Designing a minibinder against sulfopyruvate decarboxylase

The target is an archaeal sulfopyruvate decarboxylase, possibly a single domain of the enzyme.

Target sequence: MTPALRGAVLRLLAHVILSSLLEAKVDFAVSVPASLFAEVLMKIESYGIKHVIVTREEEGVGVAAGAYLGGRRPAILMQNSGLGNCLNALLSLNKTFGIPLLMLIAQRGWRREKIVAQIPMGEATIPILKAACIPFYLPGSLQELSVEIVEAAELAWVRELPVAVIVREGLRNEENRRH

Starting binder, 67 residues: SRALKVIKEMLKDNPELAEKIEEIIKLARSGNYEEAKIKTREVLKEYPEKLESHPKIEVLLKYMLYV

The predicted pose of the binder on its target:
Amino acid sequence: MTPALRGAVLRLLAHVILSSLLEAKVDFAVSVPASLFAEVLMKIESYGIKHVIVTREEEGVGVAAGAYLGGRRPAILMQNSGLGNCLNALLSLNKTFGIPLLMLIAQRGWRREKIVAQIPMGEATIPILKAACIPFYLPGSLQELSVEIVEAAELAWVRELPVAVIVREGLRNEENRRH
Amino acid sequence: SRALKVIKEMLKDNPELAEKIEEIIKLARSGNYEEAKIKTREVLKEYPEKLESHPKIEVLLKYMLYV
Repeated sequence: MTPALRGAVLRLLAHVILSSLLEAKVDFAVSVPASLFAEVLMKIESYGIKHVIVTREEEGVGVAAGAYLGGRRPAILMQNSGLGNCLNALLSLNKTFGIPLLMLIAQRGWRREKIVAQIPMGEATIPILKAACIPFYLPGSLQELSVEIVEAAELAWVRELPVAVIVREGLRNEENRRH
Repeated sequence: SRALKVIKEMLKDNPELAEKIEEIIKLARSGNYEEAKIKTREVLKEYPEKLESHPKIEVLLKYMLYV
């Protein structure tokens, strides 16, 4: 994939994510920057979503929990390696107090991962979510991503718990295969 | 909401503190964020010992300052 084509794909991904966050009525986002979400982070406030950047995912989960108590509908944007930094907070705050959270998790260490240190956490991502009883979605296309962000948010709000959407690099429109 | 119900149950032997936390939440949810933050700082100052025995509630209050 050329750099110009990759840039276009990432901009389309960001548009899908931001439009879906608006449809889900997310009005507060906290992030630990991940490269897959770089275009999202640059544009999120232009979509009317208040945005806080933190350095560690545990703090992000706390900030989102406080925002929820204050009447916001929060999302967290993070990389899958951040689960190790926030699992206790997800359990001791969100699960314990029944605090919803939409989690957008950029997955590294999945297919064609070039950095060896990312592979063990890439393989552990889904098992960790399962062990913590955190529901998750694995969209396989941009169309699935848009639908599943909204479904995940609704599930989080109705069940009053964290729900994750796993975002993998290389998502496309299903129709791209028919060019 | 379930969060407020859980807070009230954890604070059943401290009903005055539970009521102040409920008021903070209502202020924030009505859009009175600065008033909610002022009240939050007051509660953190006024109830240090009761909040020390409820560290997760203390954490939630501190993070409400980001609203």

The site is mostly helical. On the target, one stretch runs from Glu59 to Gly70 and another from Ser92 to Phe97, each followed by a loop. Every structure and outcome here is a model's prediction, with no laboratory measurement behind it. Each variant is built on the template, the best design so far, and judged against it.

Problem: Ile57, in the binder's fifth helix, rests against the target's Phe97. What does I57M do?

Solution: Predicted binding is reduced. Methionine only grazes the ring, so branched isoleucine probably fits this spot better than a flexible chain does.

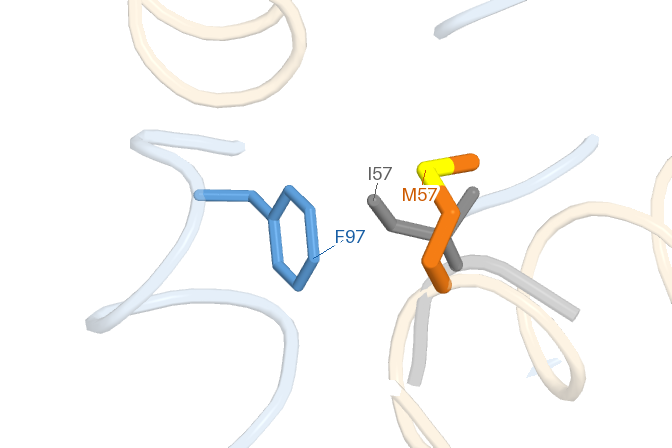
I57M beside target Phe97, with the old side chain gray, the new one orange and target residues blue. These views use one predicted model apiece and draw its polar contacts as dashes; the text goes by what most predictions agree on, which may be fewer bonds.

Problem: Binder Ala28, in the second helix, meets target Gly70, while Val59, in the fifth, meets target Leu93. How does A28E/V59L fare?

Solution: Predicted binding is sharply reduced. Glu28 still reaches Gly70, but Leu59 hardly touches Leu93, and binder Arg29 loses its hydrogen bond to target Tyr68. Either larger side chain may be unsettling the fit.

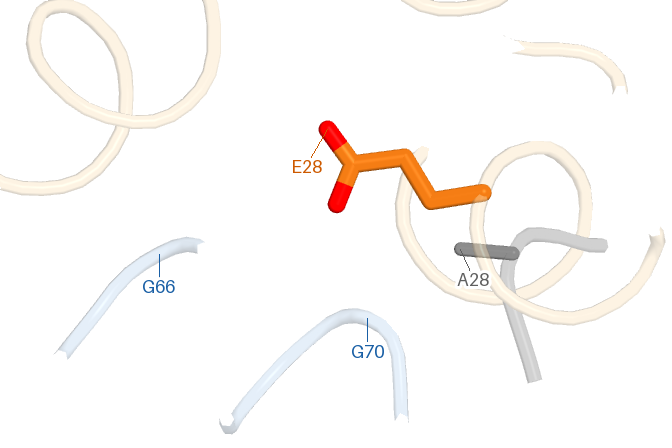
A28E with target Gly66 and Gly70.

Problem: Leu60, in the binder's fifth helix, nestles among target Ala65, Leu69, Leu93, Phe97 and Ile99. What follows from L60Y?

Solution: The model gives greatly reduced binding and cannot place the binder with confidence. This hydrophobic pocket probably lacks room for a ring and its polar hydroxyl.

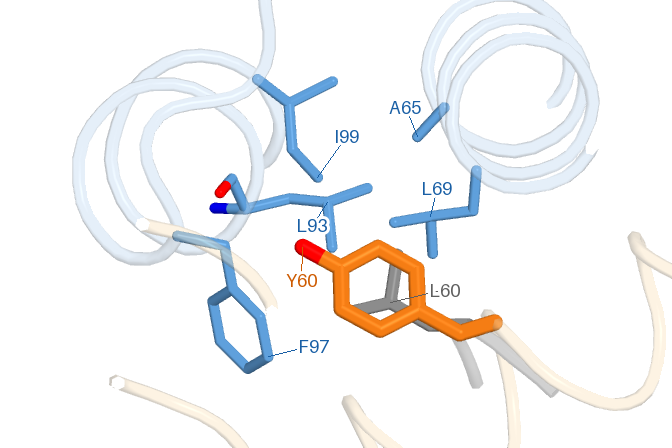
L60Y with target Ala65, Leu69, Leu93, Phe97 and Ile99.

Problem: Ile25, in the binder's second helix, just brushes target Leu69. Does I25E matter?

Solution: Yes, predicted binding is reduced. Glu25 also brushes Leu69, but binder Arg29 loses its hydrogen bonds to the target backbone, and binder Leu60 parts from Leu69. A charge beside this nonpolar patch seems to disturb the neighbors.

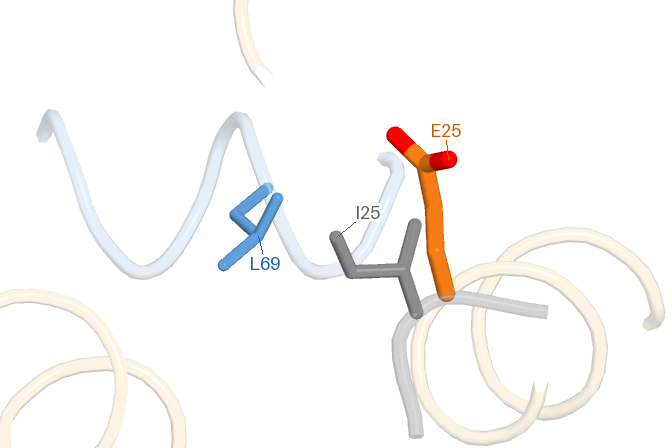
I25E beside target Leu69.

Problem: Val6, in the binder's first helix, lies against target Phe97, and Leu60 fills the adjoining pocket. What about V6F/L60W?

Solution: Binding is predicted to be much reduced, and no reliable arrangement of the complex emerges. Crowding at position 60 would agree with the tyrosine result, though Phe6 may contribute.

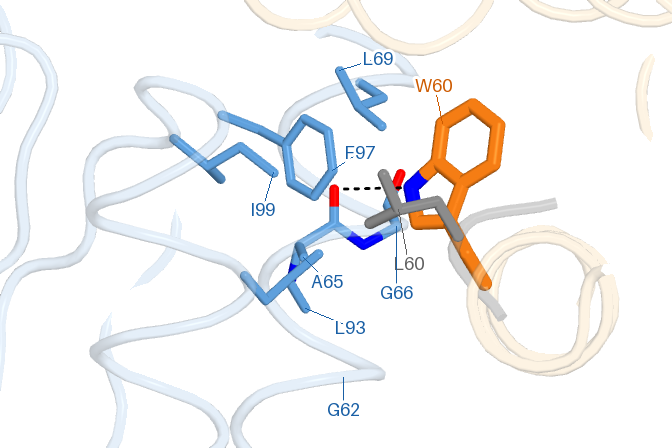
L60W with target residues including Ala65, Leu69, Leu93 and Phe97.

Problem: Ile7, in the binder's first helix, touches target Phe97. Arg29, in the second, hydrogen-bonds to the backbone of target Tyr68 and Leu69 and leans on Gly71. What is the effect of I7M/R29G?

Solution: The pair reduces predicted binding. Met7 keeps Phe97 and adds Leu69, while Gly29 makes no lasting contact. Losing arginine's hydrogen bonds is a plausible cause, although the mutations are not separated.

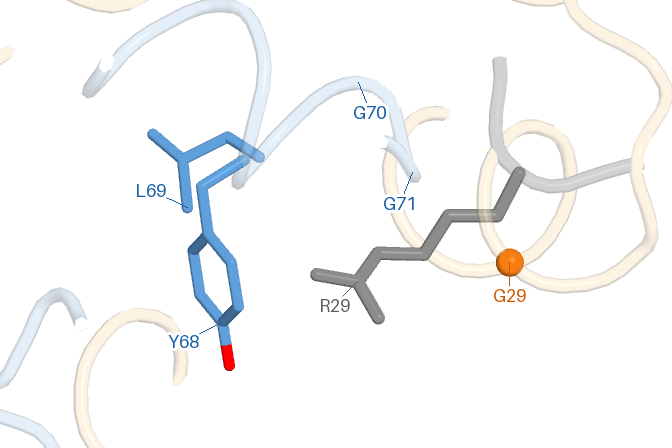
R29G with target Tyr68, Leu69, Gly70 and Gly71.

Problem: Ser1, at the binder's amino terminus, grazes target Glu160. What does S1D bring?

Solution: Predicted binding is improved, and this variant becomes the template. Asp1 lightly touches target Tyr68, while binder Arg29 gains contact with Gly70 and gives up its bond to Tyr68. These shifts do not explain the gain, though aspartate often stabilizes the start of a helix.

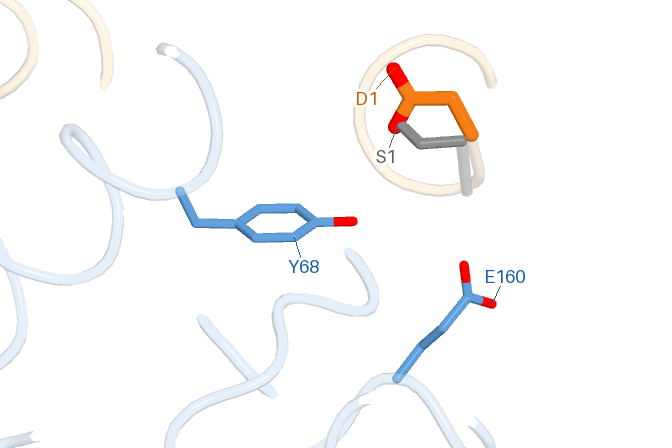
S1D with target Tyr68 and Glu160.

Problem: Tyr33, in the binder's third helix, lies against target Arg72, and Leu60 now contacts target Leu69, Leu93, Phe97 and Ile99. How does Y33L/L60I compare?

Solution: Predicted binding is heavily reduced. Leu33 loses Arg72, Ile60 misses Ile99, and binder Val59 leaves Leu93. Both the lost ring and the altered branching in the pocket could be responsible.

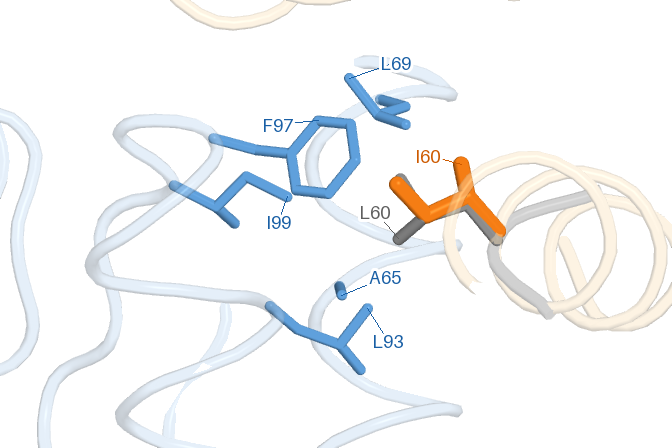
L60I with target Ala65, Leu69, Leu93, Phe97 and Ile99.

Problem: Ala18, in the binder's second helix, has no persistent target contact, whereas Tyr33 meets target Arg72. What happens with A18G/Y33F?

Solution: Modelled binding is reduced. Phe33 stays on Arg72 and Gly18 remains clear of the target, but binder Arg29 slips off Gly70. The contacts say little here; glycine may loosen the helix, or the hydroxyl may matter.

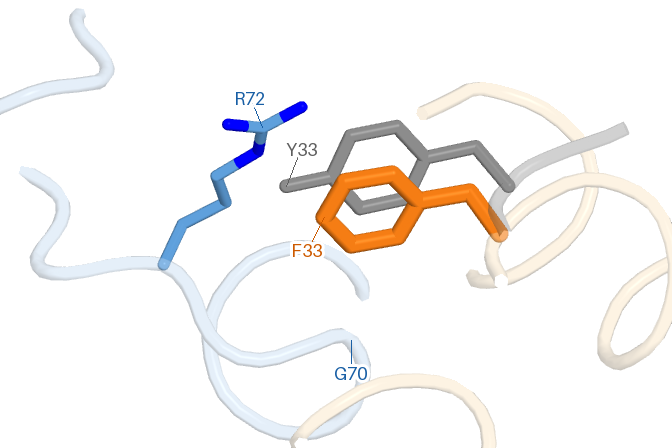
Y33F with target Gly70 and Arg72.

Problem: Binder Arg29 bonds to the backbone of target Leu69 and touches Gly70. Met64, in the fifth helix, covers target Gly66 and Leu69. What comes of R29Q/M64I?

Solution: The result is strongly reduced predicted binding. Gln29 keeps the hydrogen bond but loses Gly70, and Ile64 retains only Leu69. Shorter side chains may fail to reach the flat surface these glycines leave exposed.

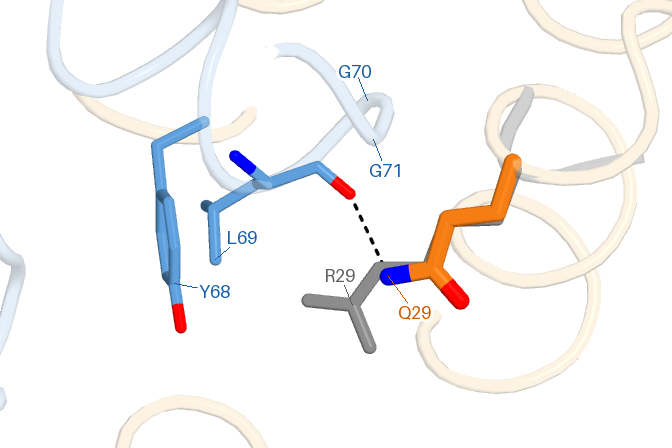
R29Q with target Tyr68, Leu69, Gly70 and Gly71.

Problem: Binder Ile25 sits at the fringe of target Leu69, and Leu60 occupies the pocket beside it. Where does I25S/L60F lead?

Solution: Predicted binding is greatly reduced, and the binder's placement becomes uncertain. That echoes the other aromatic rings at position 60, although polar Ser25 could share the blame.

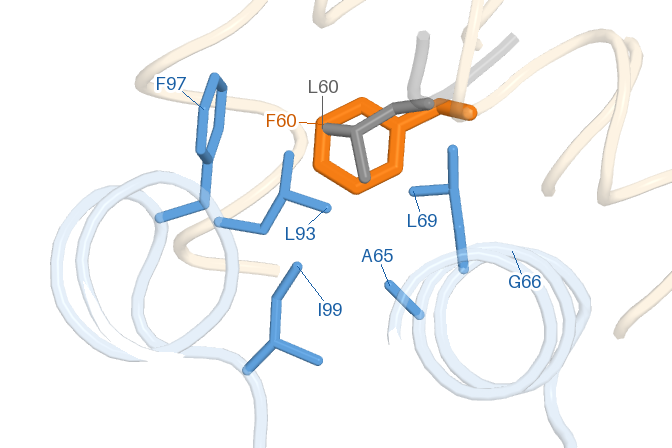
L60F with target residues including Leu69, Leu93, Phe97 and Ile99.

Problem: Lys56, in the binder's fifth helix, hydrogen-bonds to target Ser92 and contacts Ser92, Leu93 and Phe97, while Ile25 skims target Leu69. What does I25V/K56P do?

Solution: It reduces predicted binding. Val25 settles against Leu69, but Pro56 keeps only Phe97. The lost contacts, or proline's constraint on the helix, may outweigh that gain.

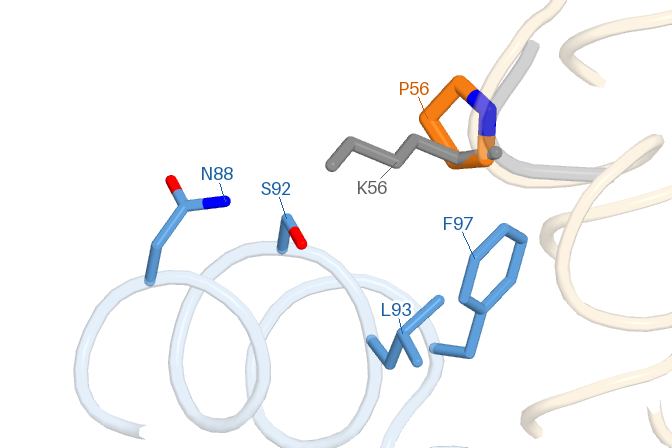
K56P with target Asn88, Ser92, Leu93 and Phe97.

Problem: Tyr63, in the binder's fifth helix, lies across target Glu59, Gly62 and Val63. How does Y63W fare?

Solution: Binding is markedly reduced in the prediction. Tryptophan touches the same residues, yet binder Arg29 leaves Gly70 and binder Val59 leaves Leu93. The larger ring perhaps nudges the whole binder out of position.

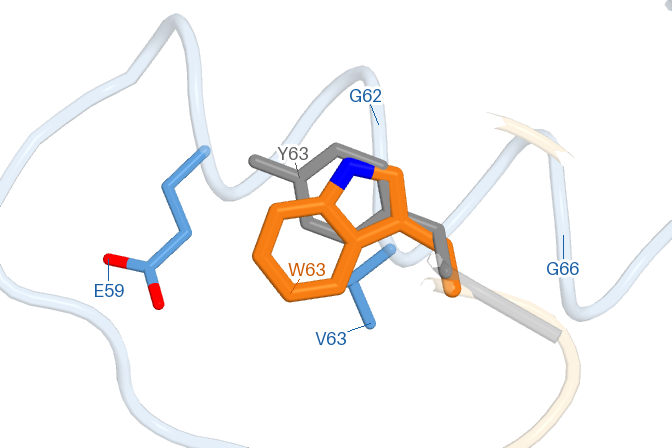
Y63W with target Glu59, Gly62, Val63 and Gly66.

Problem: Binder Val6 rests on target Phe97. What is the effect of V6T?

Solution: Predicted binding is essentially unchanged, and the template stays. Thr6 keeps the contact, and binder Arg2 also reaches Phe97. Threonine's valine-like shape probably suffices.

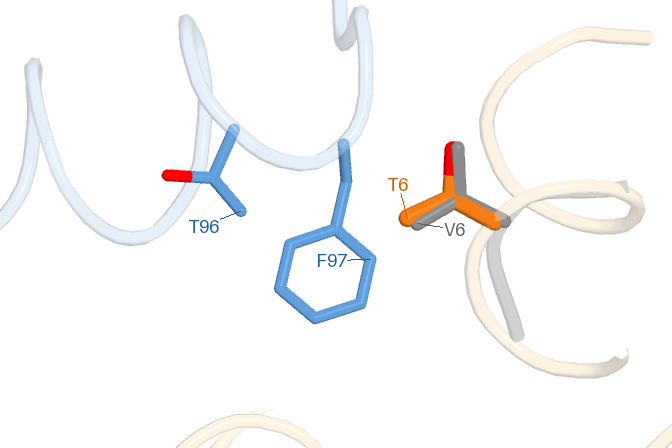
V6T with target Thr96 and Phe97.

Problem: Binder Arg29 engages target Leu69 and Gly70, and Val67, at the binder's carboxyl terminus, also touches Gly70. What about R29M/V67Y?

Solution: Predicted binding is severely reduced. Tyr67 adds target Ala67, but Met29 only skims Gly71, and binder Tyr33 loses Arg72. Methionine's side chain cannot donate the hydrogen bond, which may matter, as may the bulkier terminus.

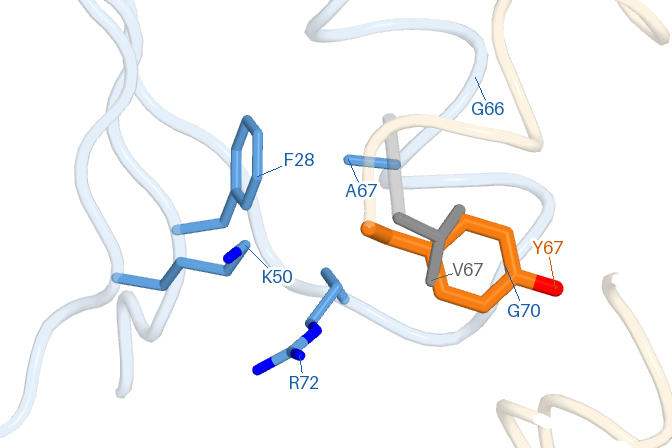
V67Y with target residues including Ala67, Gly70 and Arg72.

Problem: Binder Lys56 bonds to target Ser92 and touches Leu93 and Phe97, while Tyr63 spans target Glu59, Gly62 and Val63. What follows from K56E/Y63G?

Solution: Predicted binding is improved, making this the new template. Glu56 touches the same residues without the hydrogen bond, and Gly63 only skims the target helix. Binder Ile25 closes on Leu69, and Leu60 trades Ile99 for Ala65. Removing the ring may let the helices settle together, even with binder Lys37 now near the like-charged target Lys50, but neither mutation is tested alone.

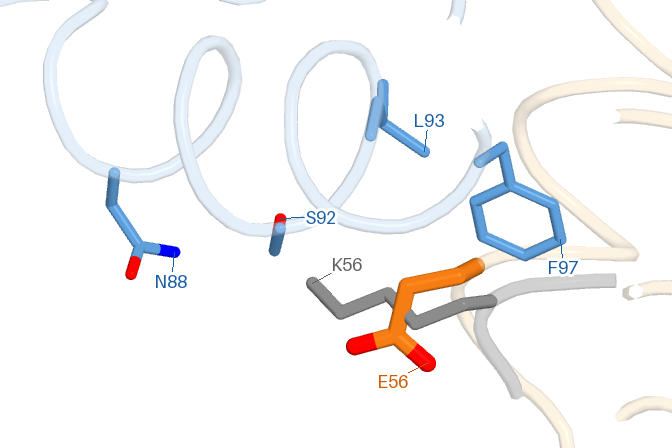
K56E with target Asn88, Ser92, Leu93 and Phe97.

The best design carries S1D/K56E/Y63G. Its modelled interface is confident, and its predicted binding is greatly improved over the start.

Final sequence: DRALKVIKEMLKDNPELAEKIEEIIKLARSGNYEEAKIKTREVLKEYPEKLESHPEIEVLLKGMLYV

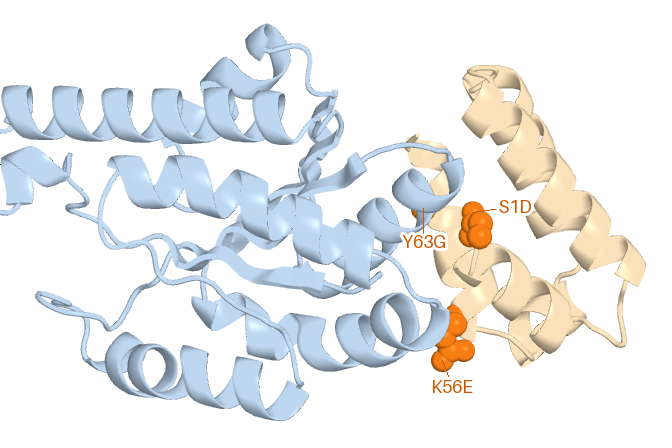
The final complex, with the target pale blue, the binder pale orange and side chains that differ from the start as orange spheres.

What does this target want? The predictions favor a snug hydrophobic fit around its Leu69, Leu93 and Phe97. Binder Leu60 is central, and every variant replacing it fares much worse. Around Phe97, the binder supplies a backbone hydrogen bond from Ala3 and packing from Val6, Ile7, Met10 and Ile57, with threonine tolerated at position 6.

Along the target's Leu69 to Arg72, the predictions favor nonpolar Ile25, small Ala28, hydrogen-bonding Arg29, aromatic Tyr33 and long Met64, though most of that evidence comes from paired mutations. They also favor Asp1, and Glu56 together with Gly63. They argue against aromatic rings at position 60, tryptophan at 63, methionine at 57 and glutamate at 25.